Substitutions in a nanobody designed against an Rrf2 family regulator

The target was an Rrf2 family transcriptional regulator from unclassified Elusimicrobiota.

Target sequence: MQIPDIQIVGLTAPIRHALQGLAALAARPDLCLGAKRVARRLRLPEDALSKCFQRLAAGGIIESRRGPGGGYRLVRAPKSVSLAEVACALESGGSRAGRCVLQDRPCRGEEHCVLHHAASMADARMKEALARLTLADLACGPRSRPRADGRRPGPSPRRFR

Starting nanobody, numbered sequentially along the chain: DVQLVESGGGLVQPGGSLRLSCAASGRSISGYVIGWFRQAPGKAREFVVAINEFGLSLDAVSLEGRFTISRDNAKNTVYLQINSLRPEDTAVYYCASVRALFGYIPEEEDEYDYWGQGTLVTVSS

In silico complex, binder last:
Amino acid sequence: MQIPDIQIVGLTAPIRHALQGLAALAARPDLCLGAKRVARRLRLPEDALSKCFQRLAAGGIIESRRGPGGGYRLVRAPKSVSLAEVACALESGGSRAGRCVLQDRPCRGEEHCVLHHAASMADARMKEALARLTLADLACGPRSRPRADGRRPGPSPRRFR
Amino acid sequence: DVQLVESGGGLVQPGGSLRLSCAASGRSISGYVIGWFRQAPGKAREFVVAINEFGLSLDAVSLEGRFTISRDNAKNTVYLQINSLRPEDTAVYYCASVRALFGYIPEEEDEYDYWGQGTLVTVSS
């Protein structure tokens, strides 16, 4: 029997938005980028991305700079920041209660859902992947193009900050 | 690697319309952001519009919606429709691409990796 191609495992919206914003910063670690500009370029709501960036700054993943040419940039090299660290910086406490995949609420002291074991195994494998993957993997993709030090075929008049 | 060839440039009168094409080869454009830049005589090359892997676009604020971009992944081609042409739209138009980054649409030319040779658009009275 073939099961439909559906997505059963996913990331929360705050984590997705944060990873999209961090990918943009990791692609240009030499630049400070404002939250408004990054949100515009990602077609995301500015307030949602700003909240993510504020939490990431509080968690030490990125830093803010004021003034002209200011914005956010990574504190560490992209290859030294795991996706698990990002997820931890966005969550208070760093732990989560298990949720019933059928009812989308905590499964505590109640009956076991028939899907509980399968959902737990999938969650564990996602966590293992997040611990191995870095912001560099996110920014470069699986078949990396020549890197950020690289030349562009056409002339480039200059960068702005 | 993706290779890009622009076409459709030419001489048009003010108020007219023109459709430029950017035909890609080497790789499918489905995994790329495709953008258009232009360089008027004596000016720096500037961002016009780009379209991401999901079909969402971002244009330069100053262009007042006169430039519309679309992509046809089956034909491996991106189109730029330019309406209400003005003499200040006279420029060489370049197609450029960069690998997709989760919907991010770059606006700076140094963020694009692959470039076409350009097609000249001349708007004269």

All structures and effects on binding reported here came from computation, not experiment.

1. With Arg99Lys and Gly103Ile introduced into the binder's CDR3, predicted affinity fell sharply. Arg99 had made no steady contact, and Gly103 had only grazed target Arg41 and Leu42. The variant could not be placed reliably on the target. A branched side chain may have crowded the glycine's site, but either substitution could have been responsible.

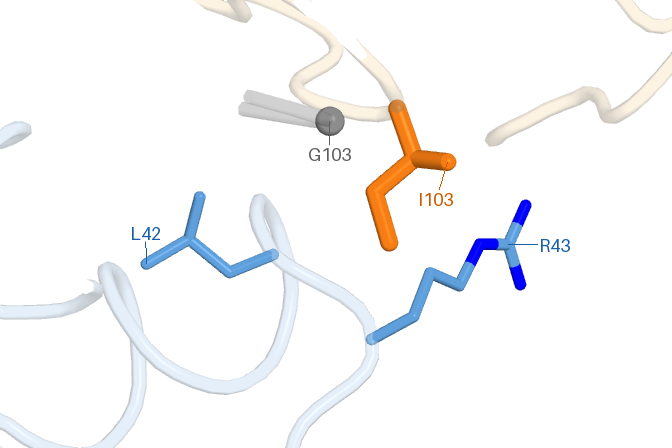
Gly103Ile near target Leu42 and Arg43, with the old side chain gray, the new one orange and target residues blue. In every panel, a dashed line is a polar contact in that particular model; the description keeps to bonds found in a majority of the models.

2. Predicted engagement of the target by the CDR3 variant Asp113Tyr was essentially unchanged. A salt bridge to target Arg145 gave way to packing against target Pro146 and Pro153, and the binder shifted, bringing its Asp1 near the like-charged target Asp149. Gains and losses seemingly balanced, and the starting design remained the current lead.

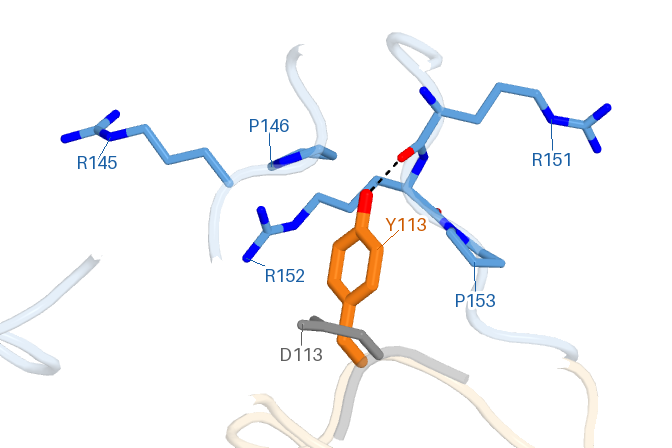
Asp113Tyr with target Arg145, Pro146 and Pro153.

3. For Leu58Arg in CDR2 with Phe102Leu in CDR3, modelled binding deteriorated greatly, and no dependable pose emerged. Leu58 had rested against target Arg40 and Arg41, where another positive charge would probably be repelled. Phe102 had lain against target Ala23 and Leu138, with a backbone hydrogen bond to Gln20. Losing its ring may also have mattered.

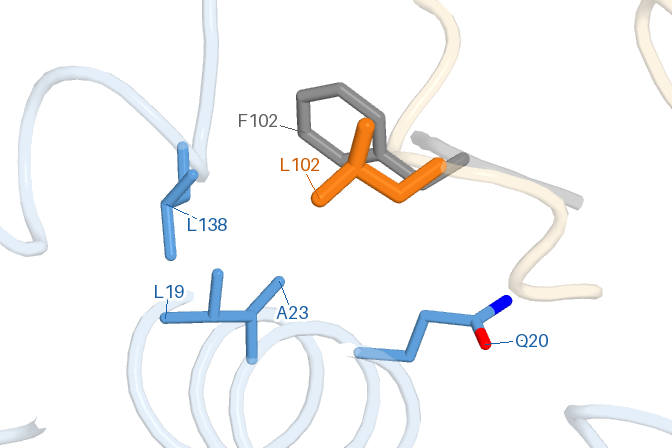
Phe102Leu with target Gln20, Ala23 and Leu138.

4. Taken together, Leu101Glu and Asp110Leu in CDR3 appeared strongly to disfavor predicted binding. The first put a charge where leucine had covered target Ala23 and Ala139, and the second removed a salt bridge to target Arg28. Both were plausible liabilities, but the resulting complex was too uncertain to interpret.

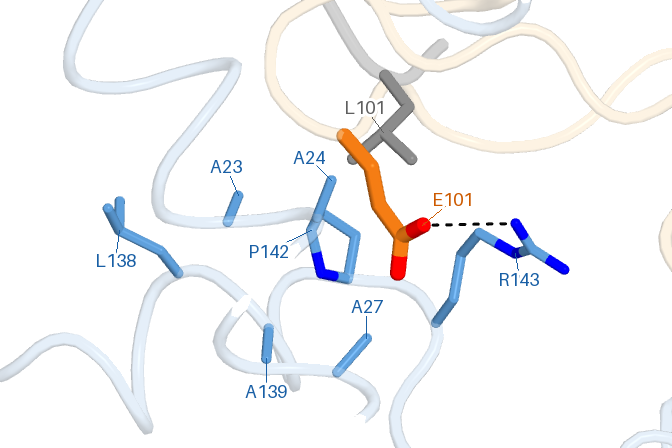
Leu101Glu with target Ala23, Ala27 and Ala139.

5. When Glu111Asp was introduced into CDR3, binding was predicted to weaken greatly. Glu111 had formed a salt bridge with target Arg41, and the variant found no convincing pose. Aspartate keeps the charge but is one methylene shorter, so in this version of the loop it may have lacked the reach.

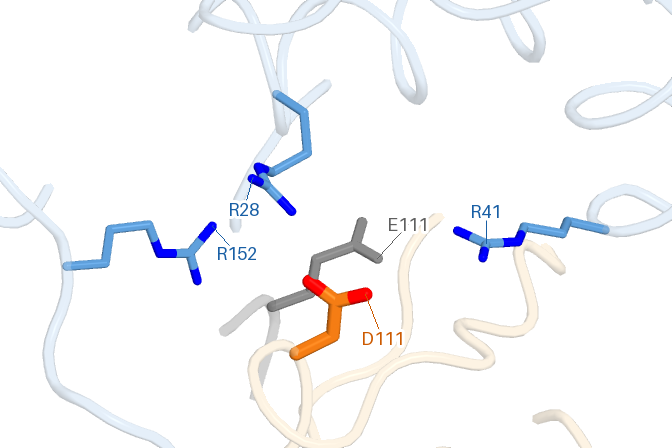
Glu111Asp with target Arg28, Arg41 and Arg152.

6. With Glu109Ser introduced into CDR3, computed affinity held roughly steady. Neither side chain touched the target consistently, which suggested that this charge was dispensable. The pose moved and binder Asp110 lost its salt bridge to target Arg28, at no evident net cost. The substitution was not kept.

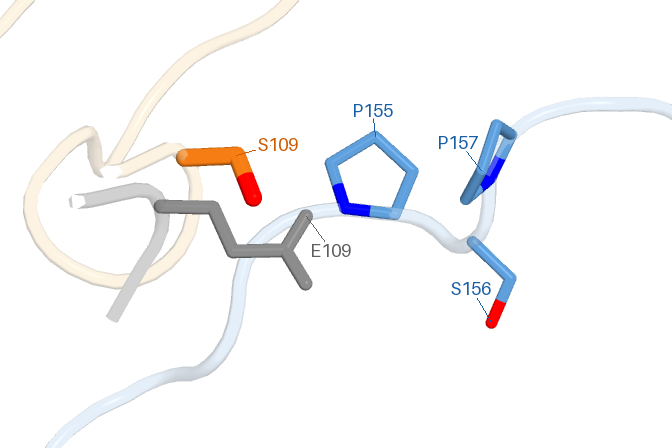
Glu109Ser with target Pro155, Ser156 and Pro157.

7. Modelled engagement by the CDR3 variant Arg99Ile waned severely, leaving no trustworthy pose. Because Arg99 had no steady partner on the target, the contacts did not explain the loss. The arginine may instead have supported the shape of the loop.

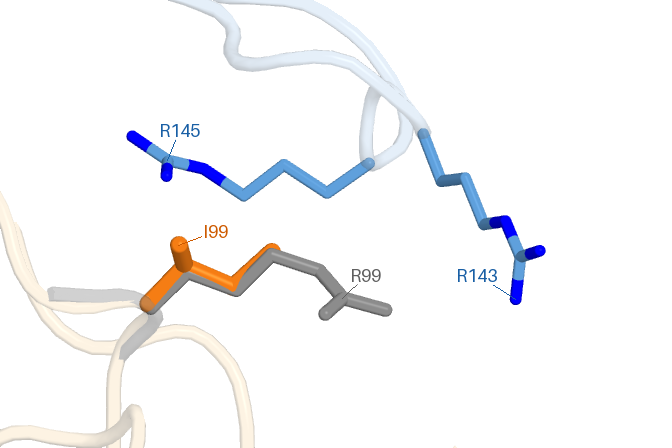
Arg99Ile, laid onto the earlier pose, with target Arg143 and Arg145.

8. For Phe102Tyr with Glu107Asp, both in CDR3, predicted binding improved. Tyr102 preserved the contacts with target Gln20, Ala23 and Leu138 and added a hydrogen bond to the Leu138 backbone, a natural role for its hydroxyl. Asp107 kept the salt bridges to target Arg40 and Arg41 and gained one to Arg37. As the pose adjusted, binder Glu108 switched from target Arg41 to Arg37. Either substitution could have contributed, and the pair became the current lead.

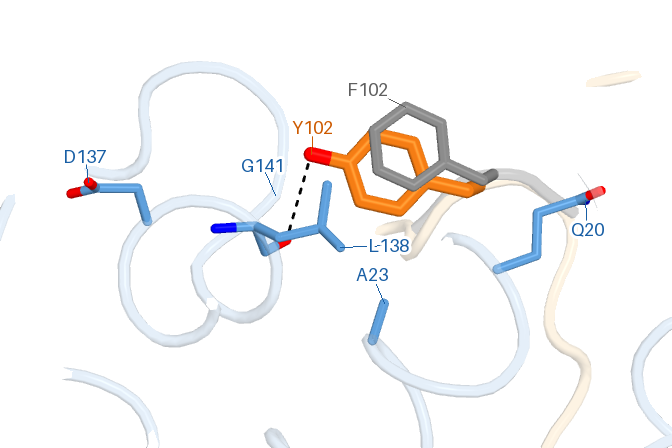
Phe102Tyr with target Gln20, Ala23 and Leu138.

9. Taken on its own in this new background, Glu111Asp appeared to favor predicted binding. The pose shifted, and residue 111 exchanged its salt bridge with target Arg41 for one with Arg28, which binder Asp110 relinquished. The same substitution had been very costly in variant 5, so its effect evidently depended on Tyr102, Asp107 or both, perhaps through the seating of the loop. It was carried forward.

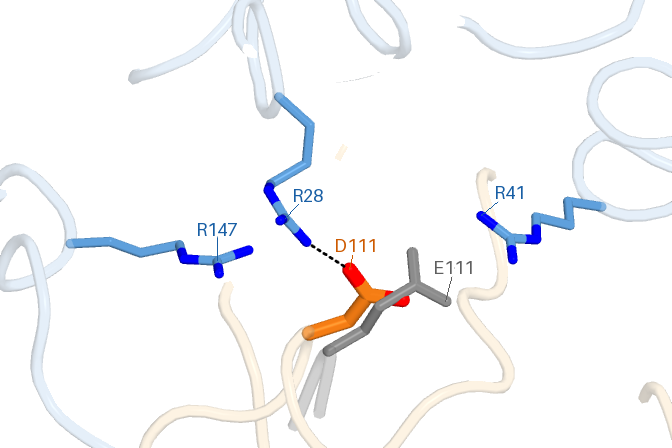
Glu111Asp with target Arg28, Arg41 and Arg147.

10. When Leu58Trp and Arg99Tyr were introduced, binding was predicted to weaken greatly, and the binder's placement became uncertain. Leu58 had fitted against target Arg40 and Arg41, where an indole may have been too bulky. Arg99 had only brushed target Cys140 and Ser144, but variant 7 suggested that replacing it could be damaging enough by itself.

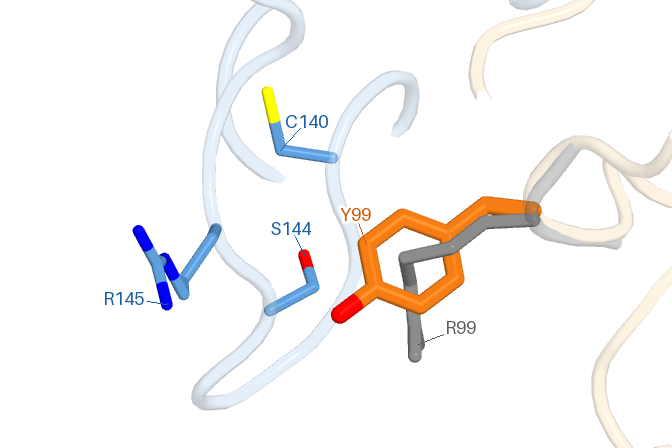
Arg99Tyr, laid onto the earlier pose, with target Cys140, Ser144 and Arg145.

11. With Tyr102Gln introduced, computed affinity fell steeply. Glutamine nevertheless retained the contacts with target Gln20, Ala23 and Leu138, including both hydrogen bonds. The shifted binder even gained packing, its Leu101 on target Ala27 and its Tyr104 on target Val38, although its Arg99 approached the like-charged target Arg145. That repulsion may have contributed, but the likelier lesson was that a flexible amide could not replace a broad, rigid aromatic face.

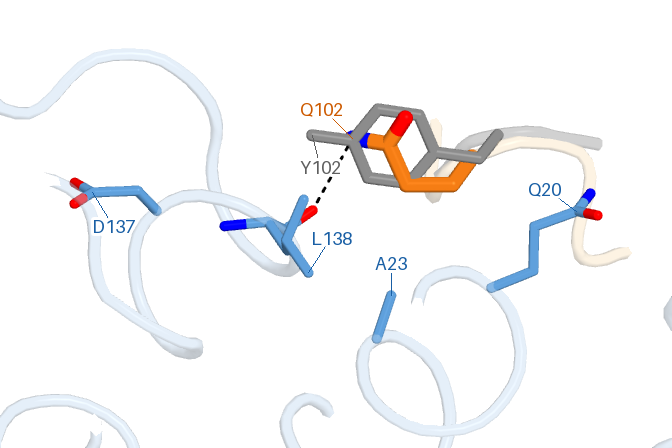
Tyr102Gln with target Gln20, Ala23 and Leu138.

12. Predicted engagement by the variant carrying Leu58Thr and Asp110Gly waned markedly. Threonine traded the packing on target Arg40 and Arg41 for a hydrogen bond to Arg43, and in the altered pose binder Asp59 lost its backbone hydrogen bond to target Arg40. Residue 110 scarcely reached target Arg28 before or after. The contacts pointed toward CDR2, though glycine could also have loosened CDR3.

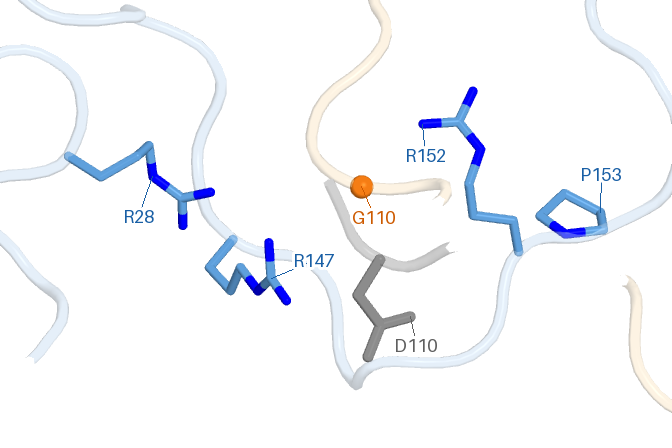
Asp110Gly with target Arg28, Arg147 and Arg152.

13. For Ser57Trp in CDR2 with Asp111Tyr in CDR3, modelled binding improved. Trp57 simply kept the backbone hydrogen bond to target Arg43. Tyr111 gave up the salt bridge to target Arg28, instead packing against that residue and hydrogen bonding to Arg41. Tyrosine suits such a site because its ring can lie along one arginine while its hydroxyl reaches another. The pose shifted, separating binder Leu56 from target Arg43 and binder Asp107 from target Arg37. The pair became the current lead, although neither substitution was tested alone.

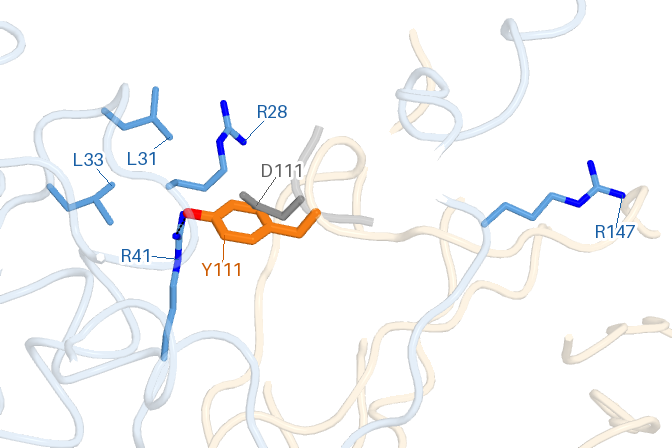
Asp111Tyr with target Arg28, Leu31, Leu33 and Arg41.

14. Taken on its own, Tyr112Gly in CDR3 appeared to disfavor predicted binding. Tyr112 had made no steady target contact, and glycine only skimmed target Arg145, yet the interface rearranged. Binder Tyr104 lost its hydrogen bond to target Arg41, binder Asp107 moved from target Arg40 to Arg37, and framework Pro41 left target Phe160. New contacts from binder Leu56 and Pro106 did not compensate. The tyrosine had probably braced the loop.

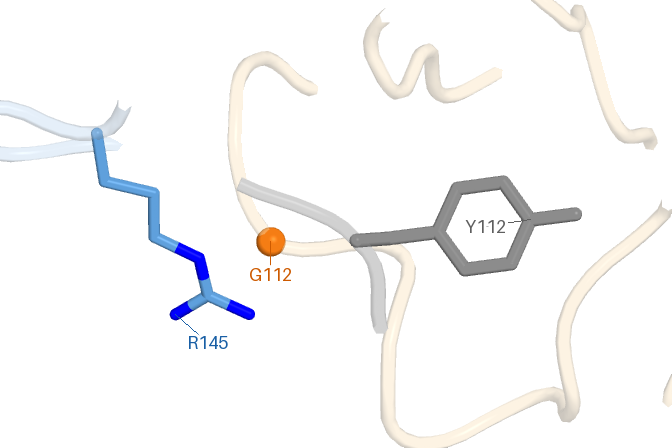
Tyr112Gly with target Arg145.

15. When Leu101Val and Tyr104Glu were introduced into CDR3, binding was predicted to weaken greatly. The shorter Val101 still met target Ala23 but no longer Ala139. Glu104 stayed against target Ala24 and Leu42, but replaced the packing and hydrogen bond at Arg41 with a salt bridge. Binder Leu58 also slipped off target Arg41, while binder Tyr111 and Tyr94 gained packing. The added charge pair apparently could not repay the nonpolar surface lost at the two positions.

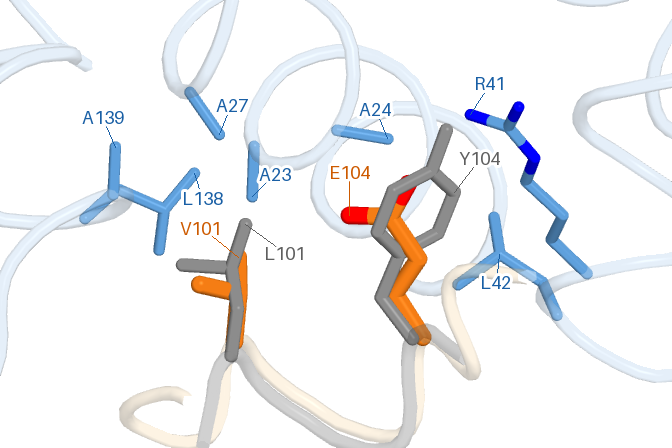
Tyr104Glu and Leu101Val with target Ala23, Ala24, Arg41, Leu42 and Ala139.

16. With Trp57Leu and Tyr102Asp introduced, predicted affinity fell sharply, and no reliable complex was obtained. Trp57 had bonded to target Arg43 through its backbone, which leucine could in principle also do. Suspicion therefore fell more on Asp102, which put a small, charged group where a ring had covered target Ala23 and Leu138.

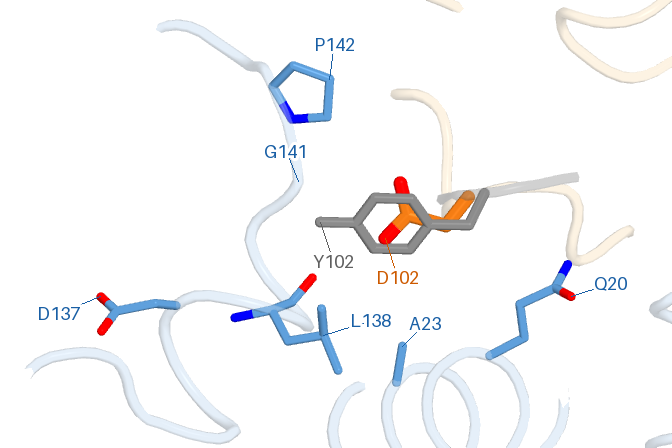
Tyr102Asp, laid onto the earlier pose, with target Ala23, Asp137 and Leu138.

17. Computed engagement by the variant carrying Asp110Ser and Tyr111Leu waned greatly. Residue 110 remained peripheral, grazing target Arg28 and now Arg152. Leu111 still leaned on target Arg28 but, lacking a hydroxyl, lost the hydrogen bond to Arg41. A new salt bridge from binder Asp113 to target Arg147 did not offset the changes. The result fitted a dual role for Tyr111, though the lost charge at 110 may have shared the blame.

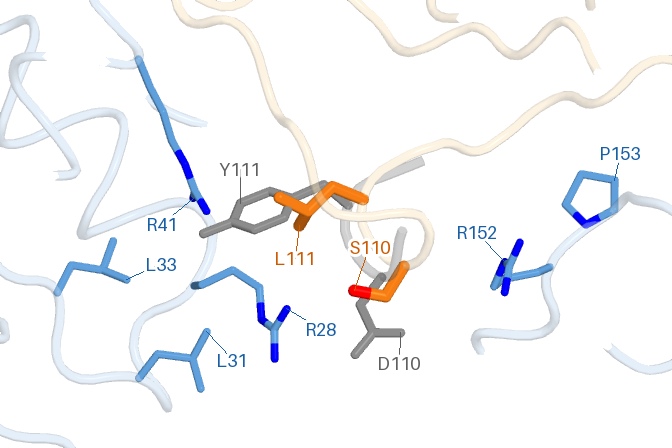
Tyr111Leu and Asp110Ser with target Arg28, Arg41 and Arg152.

18. For Arg99Ile with Tyr102Glu, predicted binding deteriorated severely, and the pose was left undefined. Arg99 had by then settled against target Ser144, while Tyr102 had covered target Ala23 and Leu138, a nonpolar patch ill suited to a carboxylate. Both positions had already proved sensitive to single substitutions, so either could have accounted for the loss.

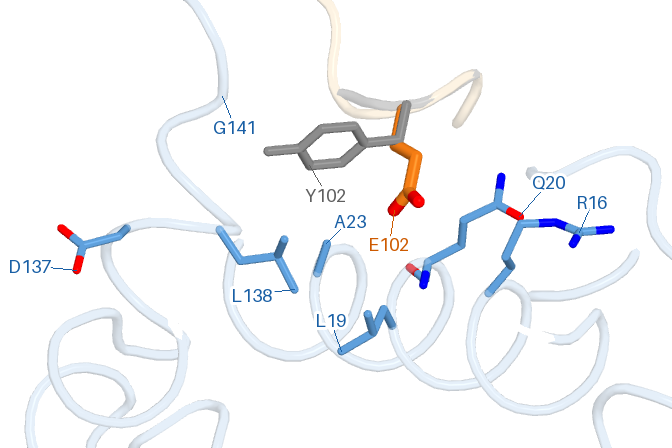
Tyr102Glu, laid onto the earlier pose, with target Gln20, Ala23, Asp137 and Leu138.

The best design was variant 13, which differed from the start by Ser57Trp, Phe102Tyr, Glu107Asp and Glu111Tyr. Its interface was modelled with confidence, and its predicted binding was far better than that of the starting nanobody.

Final sequence: DVQLVESGGGLVQPGGSLRLSCAASGRSISGYVIGWFRQAPGKAREFVVAINEFGLWLDAVSLEGRFTISRDNAKNTVYLQINSLRPEDTAVYYCASVRALYGYIPDEEDYYDYWGQGTLVTVSS

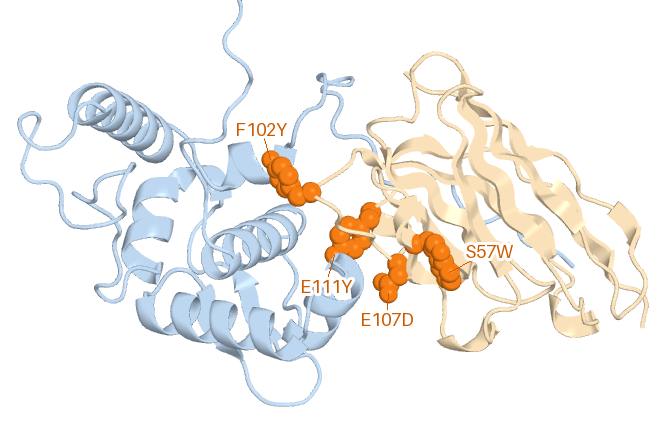
The final complex, with the target pale blue, the binder pale orange and the side chains that differ from the start as orange spheres.

The predictions favored a binder that covered the target's nonpolar patch and surrounded its Arg41. On the patch, they favored an aromatic ring at binder position 102, with tyrosine able to bond to the target Leu138 backbone, flanked by Leu101 on target Ala23 and Ala139 and Tyr104 on target Ala24 and Leu42. Around target Arg40 and Arg41, they favored acidic residues at binder positions 107 and 108, packing from Leu58, and a tyrosine at 111 spanning target Arg28 and Arg41. Backbone hydrogen bonds from binder residues 57, 59 and 105 completed the site. Several of these preferences rested on paired substitutions and were correspondingly tentative.

The predictions disfavored nonaromatic residues at 102 and, despite the target's many arginines, variants that put acids on its nonpolar patch. They also argued for keeping binder Arg99 and Tyr112, which mattered more than their sparse contacts suggested, whereas positions 109 and 113 each tolerated a change.